# A helical minibinder on the loops of adenosylcobinamide kinase

The surface this binder covered on adenosylcobinamide kinase from Bacillaceae was made mostly of loops: a glycine-rich one carrying a tyrosine near the N-terminus, a central one presenting an asparagine and an isoleucine, and a C-terminal turn with a histidine next to a tryptophan. The 90-residue minibinder lay across them with its third and fourth helices and the loop between. Nothing here was made or tested in a laboratory, so all structures and binding effects are predictions.

Target sequence: MHIIIGGAYAGKREHAAGSYPEAEWVKAGSDNLSGSAVTIVDNCEMLLREGRSSEEVLSWLHTLAERTHLVVILEEMGNGIVPAESSDRRLRDENGRLARKLVAAAETVDYAWHGLVDRRKP

Starting binder: SEIREISRELLEAIRRDPENHREIMLKYIDRFERIIDSLEFKDEELYRKFKHMFDYARKTVDEVDDPEEFAEYFLGDLLELWERYEEEQQ

A model of the two together, with the target as the first chain:
């Protein structure tokens, strides 16, 4: 599993596409794989916004990872401008938990920051 | 601080007039850069991070489809670097 994490507009999708030009792109929550050797999943935060826990999203990602080399694009949340509404706080907290679980499980972790990519794992 | 006040001004300006977000963002990036360029840095890497972030934001602004989100992520990262600068001055 390869994780690409960073803020909005940090270049995560460009990095994923450049690293895996033949990968299949799959919508968050879909099980419809075409048998591609590499699969990219974007917008996993959408599943959290719909009410799934970080544990439920991770479990679903593990089912995909058994069938393909999985690449997960995850948006980093929680910079100091974010509103403190309780629903927004839940989403930020669940996204942070998901990020920590994915980093722990992944073989490769890249952090994208303003178009720069930092390999943090291995 | 002046950086924090200007940050609030930027976010308010984007919210009032998202159709002109490009001109607004470029104006405020220039204001931030003038302030950063007026400062003395103990950590040259921190200075280069500010400058890189400004340059990347200028290149990216034309591809933004959610101006408020773009401004929020830009400002969050700016304020994080600013906190590091303040810590180095103590």
């Amino acid at each position: 599993m390869h994780i690409i994490i960073g803020g909005a507009y940090a270049g995560k999708r460009e990095h994923a596409a450049g690293s895996y030009p033949e990968a299949e792109w799959v919508k968050a929550g879909s099980d419809n794989l075409s048998g591609s050797a590499v699969t990219i999943v974007d917008n996993c935060e959408m599943l959290l916004r719909e009410g799934r826990s970080s544990e439920e999203v991770l479990s679903w990602l593990h089912t995909l990872a058994e069938r393909t080399h999985l690449v997960v694009i995850l948006e980093e949340m929680g910079n100091g401008i974010v509103p403190a509404e309780s629903s927004d706080r839940r989403l930020r907290d669940e996204n942070g938990r998901l990020a920590r679980k994915l980093v722990a499980a992944a073989e490769t972790v890249d952090y994208a920051w303003h178009g720069l990519v930092d390999r943090r794992k291995p | 601080s002046e950086i924090r006040e200007i940050s609030r001004e930027l976010l308010e300006a984007i919210r009032r007039d998202p159709e002109n977000h490009r001109e607004i963002m470029l104006k405020y990036i220039d204001r931030f850069e003038r302030i950063i360029d007026s400062l003395e840095f103990k950590d040259e890497e921190l200075y280069r991070k500010f400058k890189h972030m400004f340059d990347y934001a200028r290149k990216t602004v034309d591809e933004v489809d959610d101006p408020e989100e773009f401004a929020e992520y830009f400002l969050g990262d700016l304020l994080e670097l600013w906190e590091r600068y303040e810590e180095e001055q103590q």

In the starting model, binder helix 3 ran along the target's Trp113, His114, Gly115 and Leu116. The binder's Thr60, Val64, Asp66 and Phe70 gathered around the target's Tyr9, while helix 4 reached target residues Glu75, Asn79 and Ile81 and also met Trp113 and His114. Each mutant was built on the current lead, initially this design, and compared with it.

## Y56H

For Y56H, the computed result was weaker binding. The binder's Tyr56, in helix 3, lay against the target's His114 and Gly115, and histidine kept those partners. Elsewhere, the hydrogen bond from binder Asp77 to target Asn79 disappeared, as did the close approach of binder Glu63 to target Glu14. Glycine leaves backbone exposed for a flat ring to cover, and the smaller, more polar imidazole probably covered it less well.

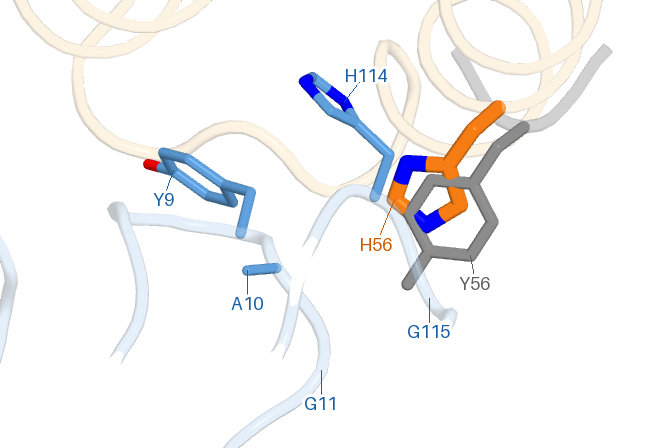
Y56H beside target Tyr9, His114 and Gly115, with the old side chain in gray, the new one in orange and target residues in blue. These views use one predicted model apiece and draw its polar contacts as dashes; the description keeps to bonds found in a majority of the models.

## L81R

The prediction classed L81R as affinity-lowering. Leu81, in binder helix 4, rested on the target's Trp113. Arginine still reached that ring and binder Met53 joined it there, while the Asp77 bond to target Asn79 was lost. Arginine can stack on tryptophan, but here a compact hydrophobic side chain apparently served better than a long, charged one.

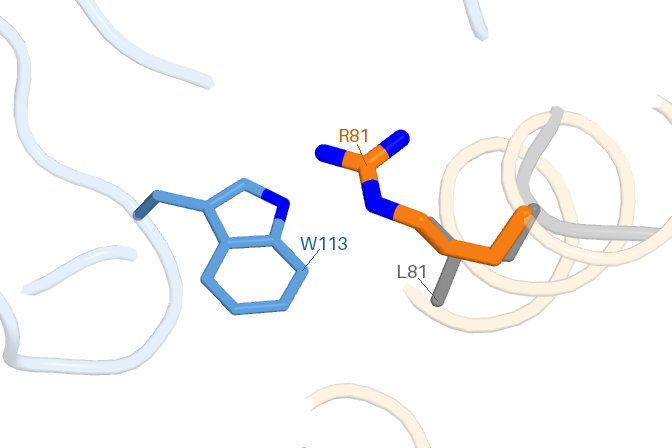
L81R next to the target's Trp113.

## D77Y

The modelled verdict on D77Y was a severely impaired binder. Asp77, in binder helix 4, had sat against the target's His114 and hydrogen-bonded to both it and Asn79. The tyrosine mutant gave no reliable bound arrangement, so its contacts could not be read. Most likely the ring was too bulky for a site occupied by a short polar group.

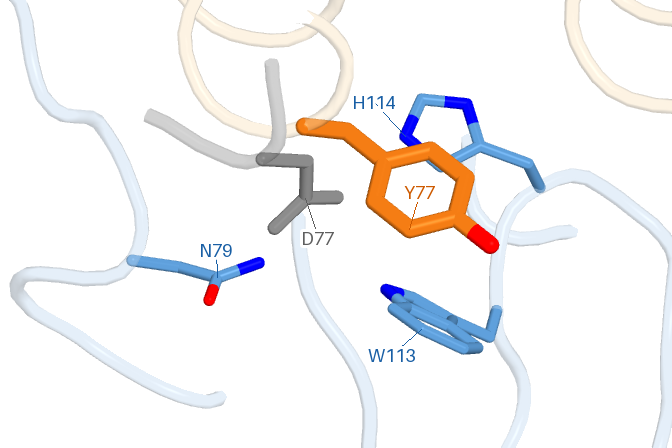
D77Y with target Asn79, Trp113 and His114.

## G76A

Once G76A was introduced, predicted binding weakened. The binder's Gly76, in helix 4, only grazed target Asn79 and Ile81, and alanine grazed Asn79 alone. Its neighbours lost hydrogen bonds, Tyr73 to the backbone of target Glu76 and Asp77 to Asn79. Alanine usually suits a helix, but even a methyl group may have kept this one from settling against the target's loop.

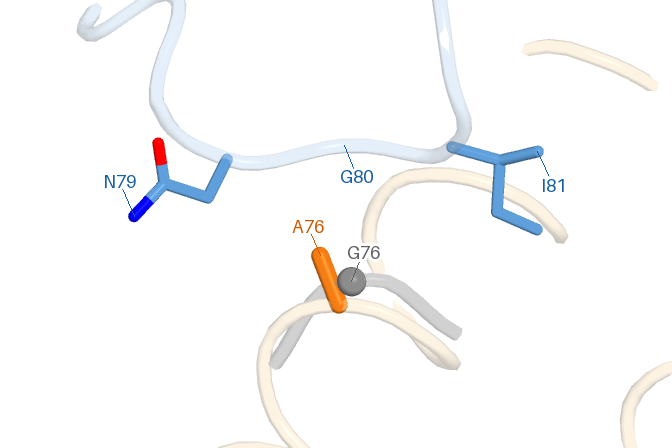
G76A beside target Asn79, Gly80 and Ile81.

## L79F

L79F amounted to a major downgrade in expected binding. The binder's Leu79, in helix 4, had made a hydrophobic contact with the target's Ile81. With phenylalanine, the complex could no longer be modelled with confidence. Both side chains are nonpolar, so shape was the likelier problem, with a rigid ring failing to fit where a branched chain had.

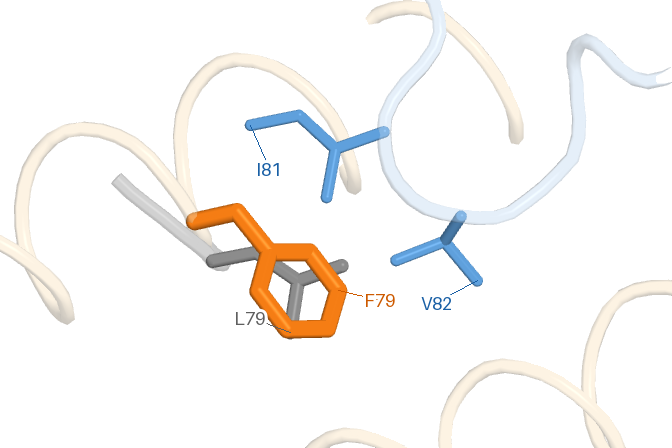
L79F near target Ile81 and Val82.

## Y56F

The calculation for Y56F gave weaker binding. Phenylalanine preserved the helix 3 contact with target His114 and Gly115. However, binder Tyr73 lost its packing against target Glu75 and its bond to the Glu76 backbone, and binder Glu63 moved away from target Glu14. Tyr56 had shown no hydrogen bond to the target, so the value of its hydroxyl was not obvious, though it may have helped seat the binder.

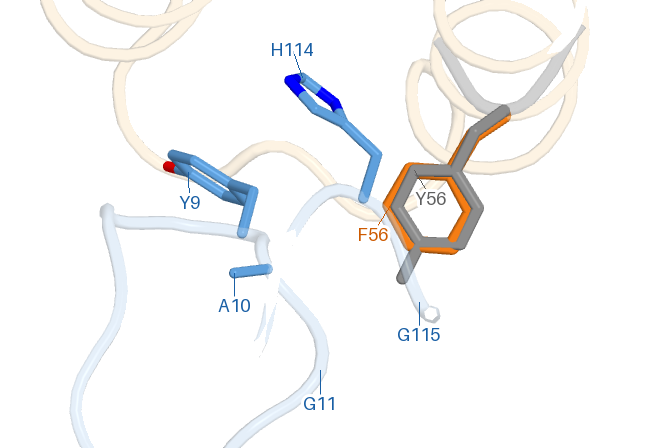
Y56F with target Tyr9, Ala10, Gly11, His114 and Gly115.

## F70L

F70L came out as affinity-lowering in the model. Phe70, in binder helix 4, lay against the target's Tyr9, and leucine still touched it. The surroundings changed more: binder Thr60 left Tyr9, the Asp66 backbone lost its bond to it, and Glu69 traded contact with target Ala8 for a hydrogen bond to Tyr9. The aromatic ring probably helped shape the cradle around that tyrosine.

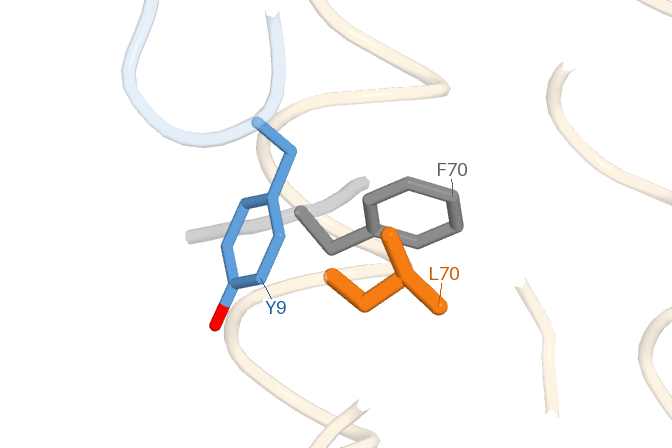
F70L against the target's Tyr9.

## Y73F

Y73F was predicted to be an equivalent binder. The binder's Tyr73, in helix 4, covered target Gly7, Ala8 and Glu75 and hydrogen-bonded to Glu75 and the Glu76 backbone. Phenylalanine kept the packing but gave up those bonds, and Asp77 lost its bond to target Asn79. The ring seemed to do the useful work, perhaps because the hydroxyl's bonds only repaid the cost of removing it from water.

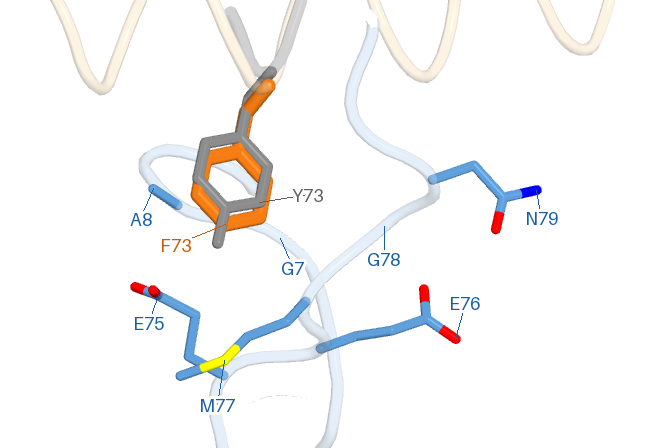
Y73F among target Gly7, Ala8, Glu75, Glu76 and Asn79.

## K49E

With K49E in place, the binder became far weaker by prediction. Lys49, in binder helix 3, lay along the target's Trp113, as did the glutamate. Binder Thr60 lost target Tyr9 and Asp77 lost target Asn79, changes that hardly explained so large a drop. Charge was the plausible cause, since the electron-rich face of an indole attracts a cation and makes a poor partner for a carboxylate.

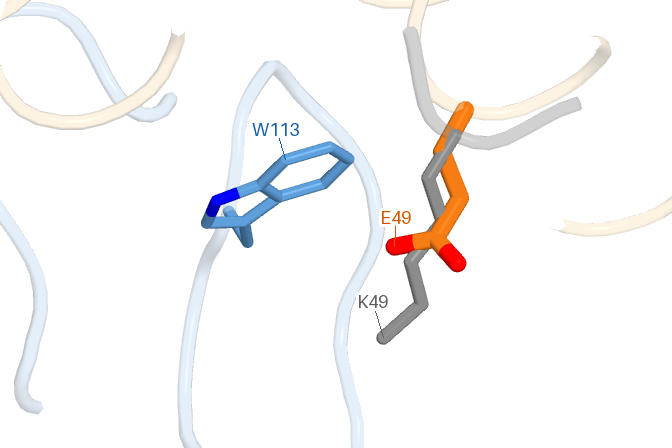
K49E alongside the target's Trp113.

## L11M

L11M was a neutral swap for modelled binding. Leu11, in binder helix 1, just brushed the target's Ile81, and methionine made no persistent target contact, consistent with a peripheral position. The bond from binder Asp77 to target Asn79 vanished here too without penalty, making it a poor explanation for the earlier losses.

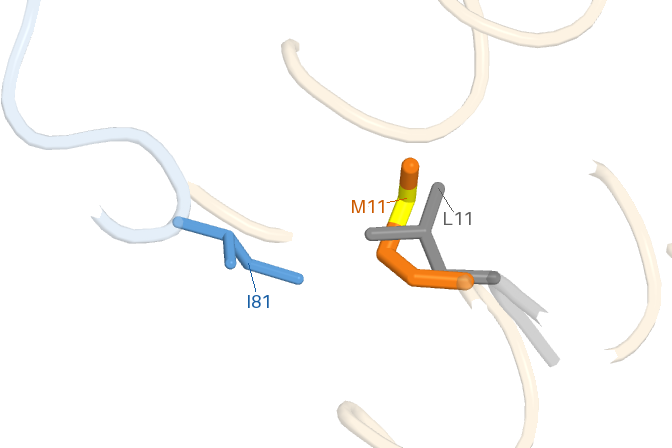
L11M near the target's Ile81.

## E69G

Computed binding was essentially unaltered by E69G. The binder's Glu69, in helix 4, touched target Ala8 and Tyr9 but put its negative charge near target Glu75. Glycine removed that charge and kept only slight contact with Tyr9. Binder Thr60 and Val64 left Tyr9, while Tyr73 shifted onto it and off Glu75. Relief from repulsion may have cancelled the lost packing.

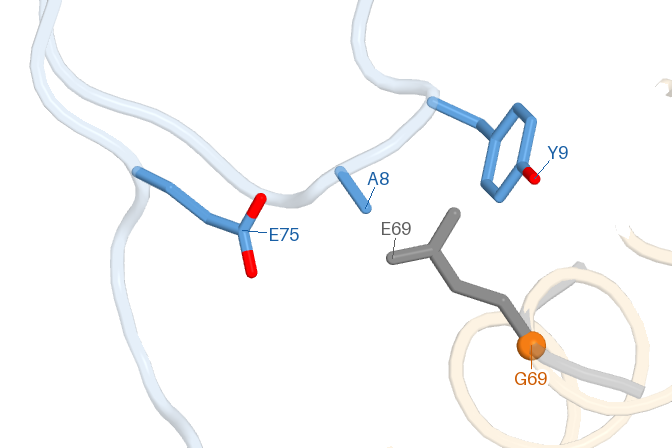
E69G with target Ala8, Tyr9 and Glu75.

## E69H

The prediction marked E69H as affinity-enhancing. Histidine kept the contact with target Ala8, gave up Tyr9, and both lay against and hydrogen-bonded to target Glu75. Binder Asp77 again lost its bond to target Asn79. Since glycine had removed the repulsion without benefit, the gain probably came from also giving the target's carboxylate a donor and a ring to rest against. This mutant became the current lead, and E69H was carried forward.

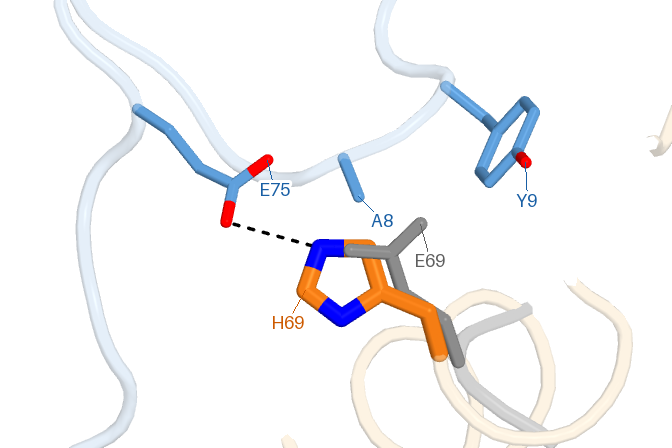
E69H with target Ala8, Tyr9 and Glu75.

## E63Q

On the new lead, E63Q was judged an equivalent binder in the model. Glu63, in the binder loop between helices 3 and 4, sat near the target's Glu14. Glutamine removed the like-charge pairing and only skimmed target Tyr9. That repulsion was presumably mild, perhaps screened by water, and the lead kept its glutamate.

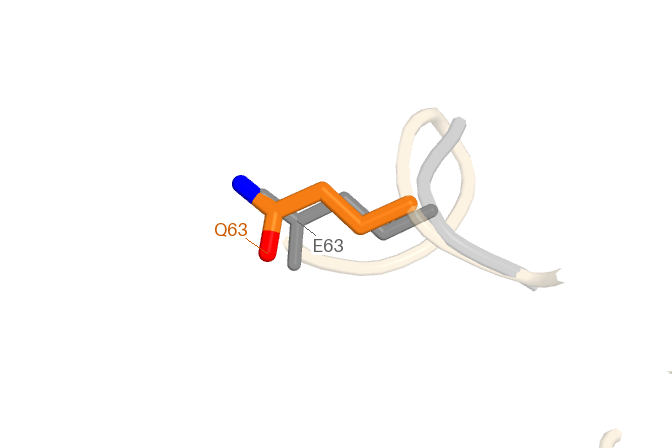
E63Q, with no target residue close enough to be drawn.

## V64F

Introducing V64F made a weaker binder in the prediction. Val64, in the same binder loop, nestled against the target's Tyr9. Phenylalanine kept that contact, and binder His69 and Tyr73 gained contact with Tyr9, His69 also through a hydrogen bond. But Thr60 lost its contact, and the bonds to Tyr9 from binder Asp65 and the Asp66 backbone broke. The larger ring appeared to displace the tyrosine from its seat in the loop.

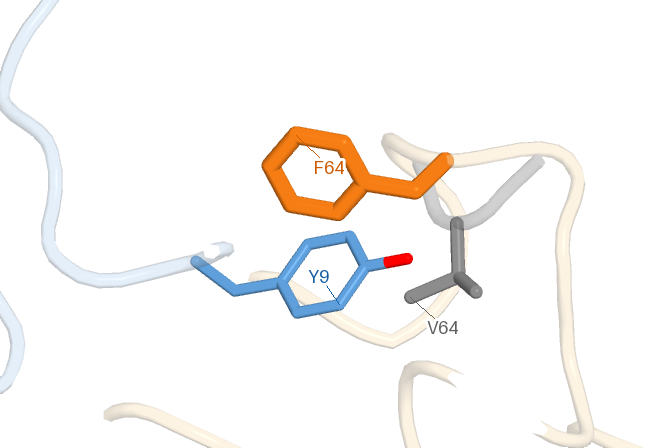
V64F against the target's Tyr9.

## Y56T

Y56T was a steep downgrade in predicted binding. Where the binder's Tyr56 had covered target His114 and Gly115, threonine yielded no trustworthy complex to inspect. A short, beta-branched side chain probably could not span that surface, and it also suits a helix less well. Together with the histidine and phenylalanine mutants, this suggested that a ring mattered here and that tyrosine fitted best.

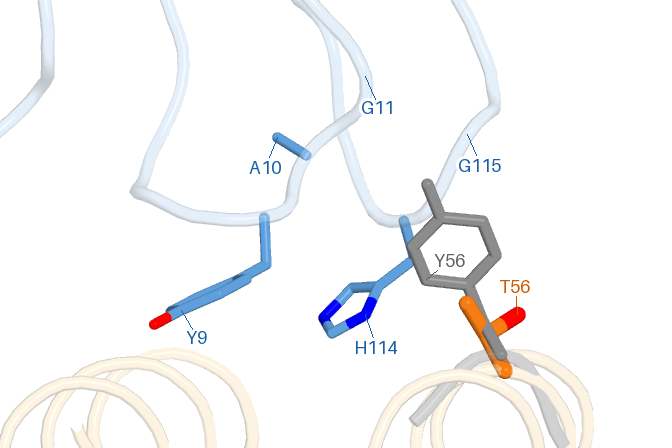
Y56T with target Tyr9, Ala10, Gly11, His114 and Gly115.

## F70I

For F70I, the calculation returned weaker binding. Isoleucine still touched the target's Tyr9, but binder Thr60 and Val64 no longer did. Gains elsewhere did not compensate: binder Met53 reached target Trp113, and Glu80 and the Gly76 backbone bonded to target Asn79. As with leucine, an aliphatic replacement for Phe70 seemed to loosen the fit around Tyr9.

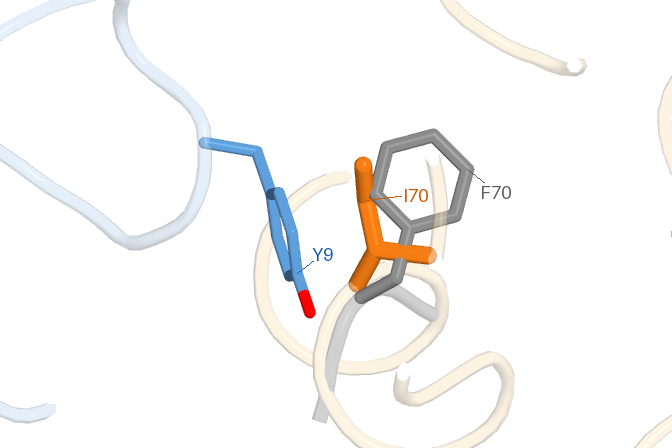
F70I against the target's Tyr9.

## V64A

V64A was modelled as affinity-lowering. Alanine kept the binder loop in contact with the target's Tyr9, but with less hydrophobic surface, and binder Thr60 lost its hold on the ring. With both a larger and a smaller side chain faring worse, valine looked well matched to the space.

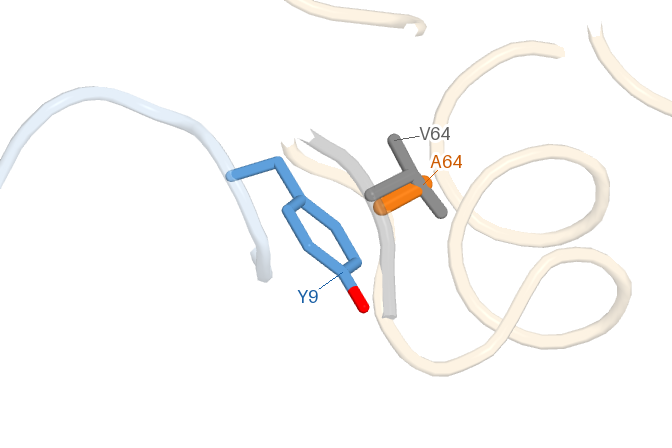
V64A beside the target's Tyr9.

## D77S

The predicted verdict on D77S was an improved binder. In the current lead, the binder's Asp77 touched and hydrogen-bonded to target His114, and serine did both as well. The larger change was at binder Tyr73, which left target Glu75 and Glu76, settled on Tyr9 and Ala10, and bonded to the His114 backbone. A smaller, uncharged residue may have been cheaper to bury and allowed this repositioning. D77S was kept.

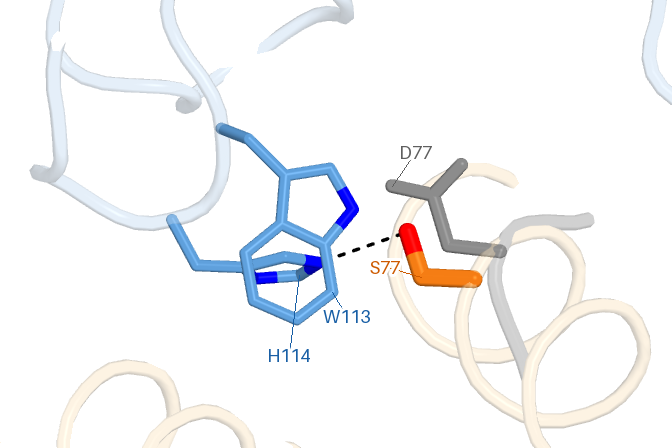
D77S with target Trp113 and His114.

## The final design

The best design was E69H/D77S. Its complex was modelled with confidence, and its predicted binding was far better than that of the starting binder.

Final binder: SEIREISRELLEAIRRDPENHREIMLKYIDRFERIIDSLEFKDEELYRKFKHMFDYARKTVDEVDDPEHFAEYFLGSLLELWERYEEEQQ

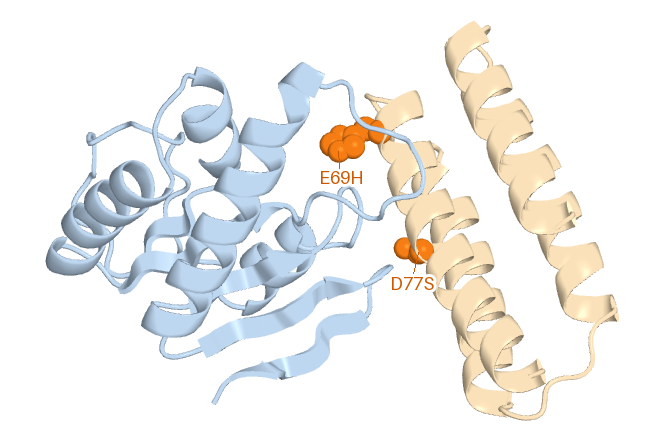
The whole final complex, with the target in pale blue, the binder in pale orange and the side chains that differ from the start as orange spheres.

## What this target wants from a binder

Around the target's Tyr9, the predictions favored a fitted cradle, with aromatic Phe70 and medium-sized Val64 supported by the binder's Thr60, Asp65 and Asp66. Beside target Glu75, they favored a hydrogen-bonding histidine at binder position 69 over an acid or a glycine. Binder position 73 covered target Gly7 and Ala8 with a ring. Its hydroxyl was dispensable in the starting design, but was not retested once it bonded to the His114 backbone.

At the target's His114 and Gly115, the models preferred a full tyrosine at binder position 56 and a small, neutral, polar residue at 77. Target Trp113 was best served by the binder's positive Lys49 and hydrophobic Leu81, and the loop bearing target Asn79 and Ile81 by the binder's Gly76 and Leu79. Swaps at the peripheral binder positions 11 and 63 made little difference.

The changes the predictions penalized most were a bulky ring at binder position 77 or 79, a negative charge at 49, and loss of the ring at 56.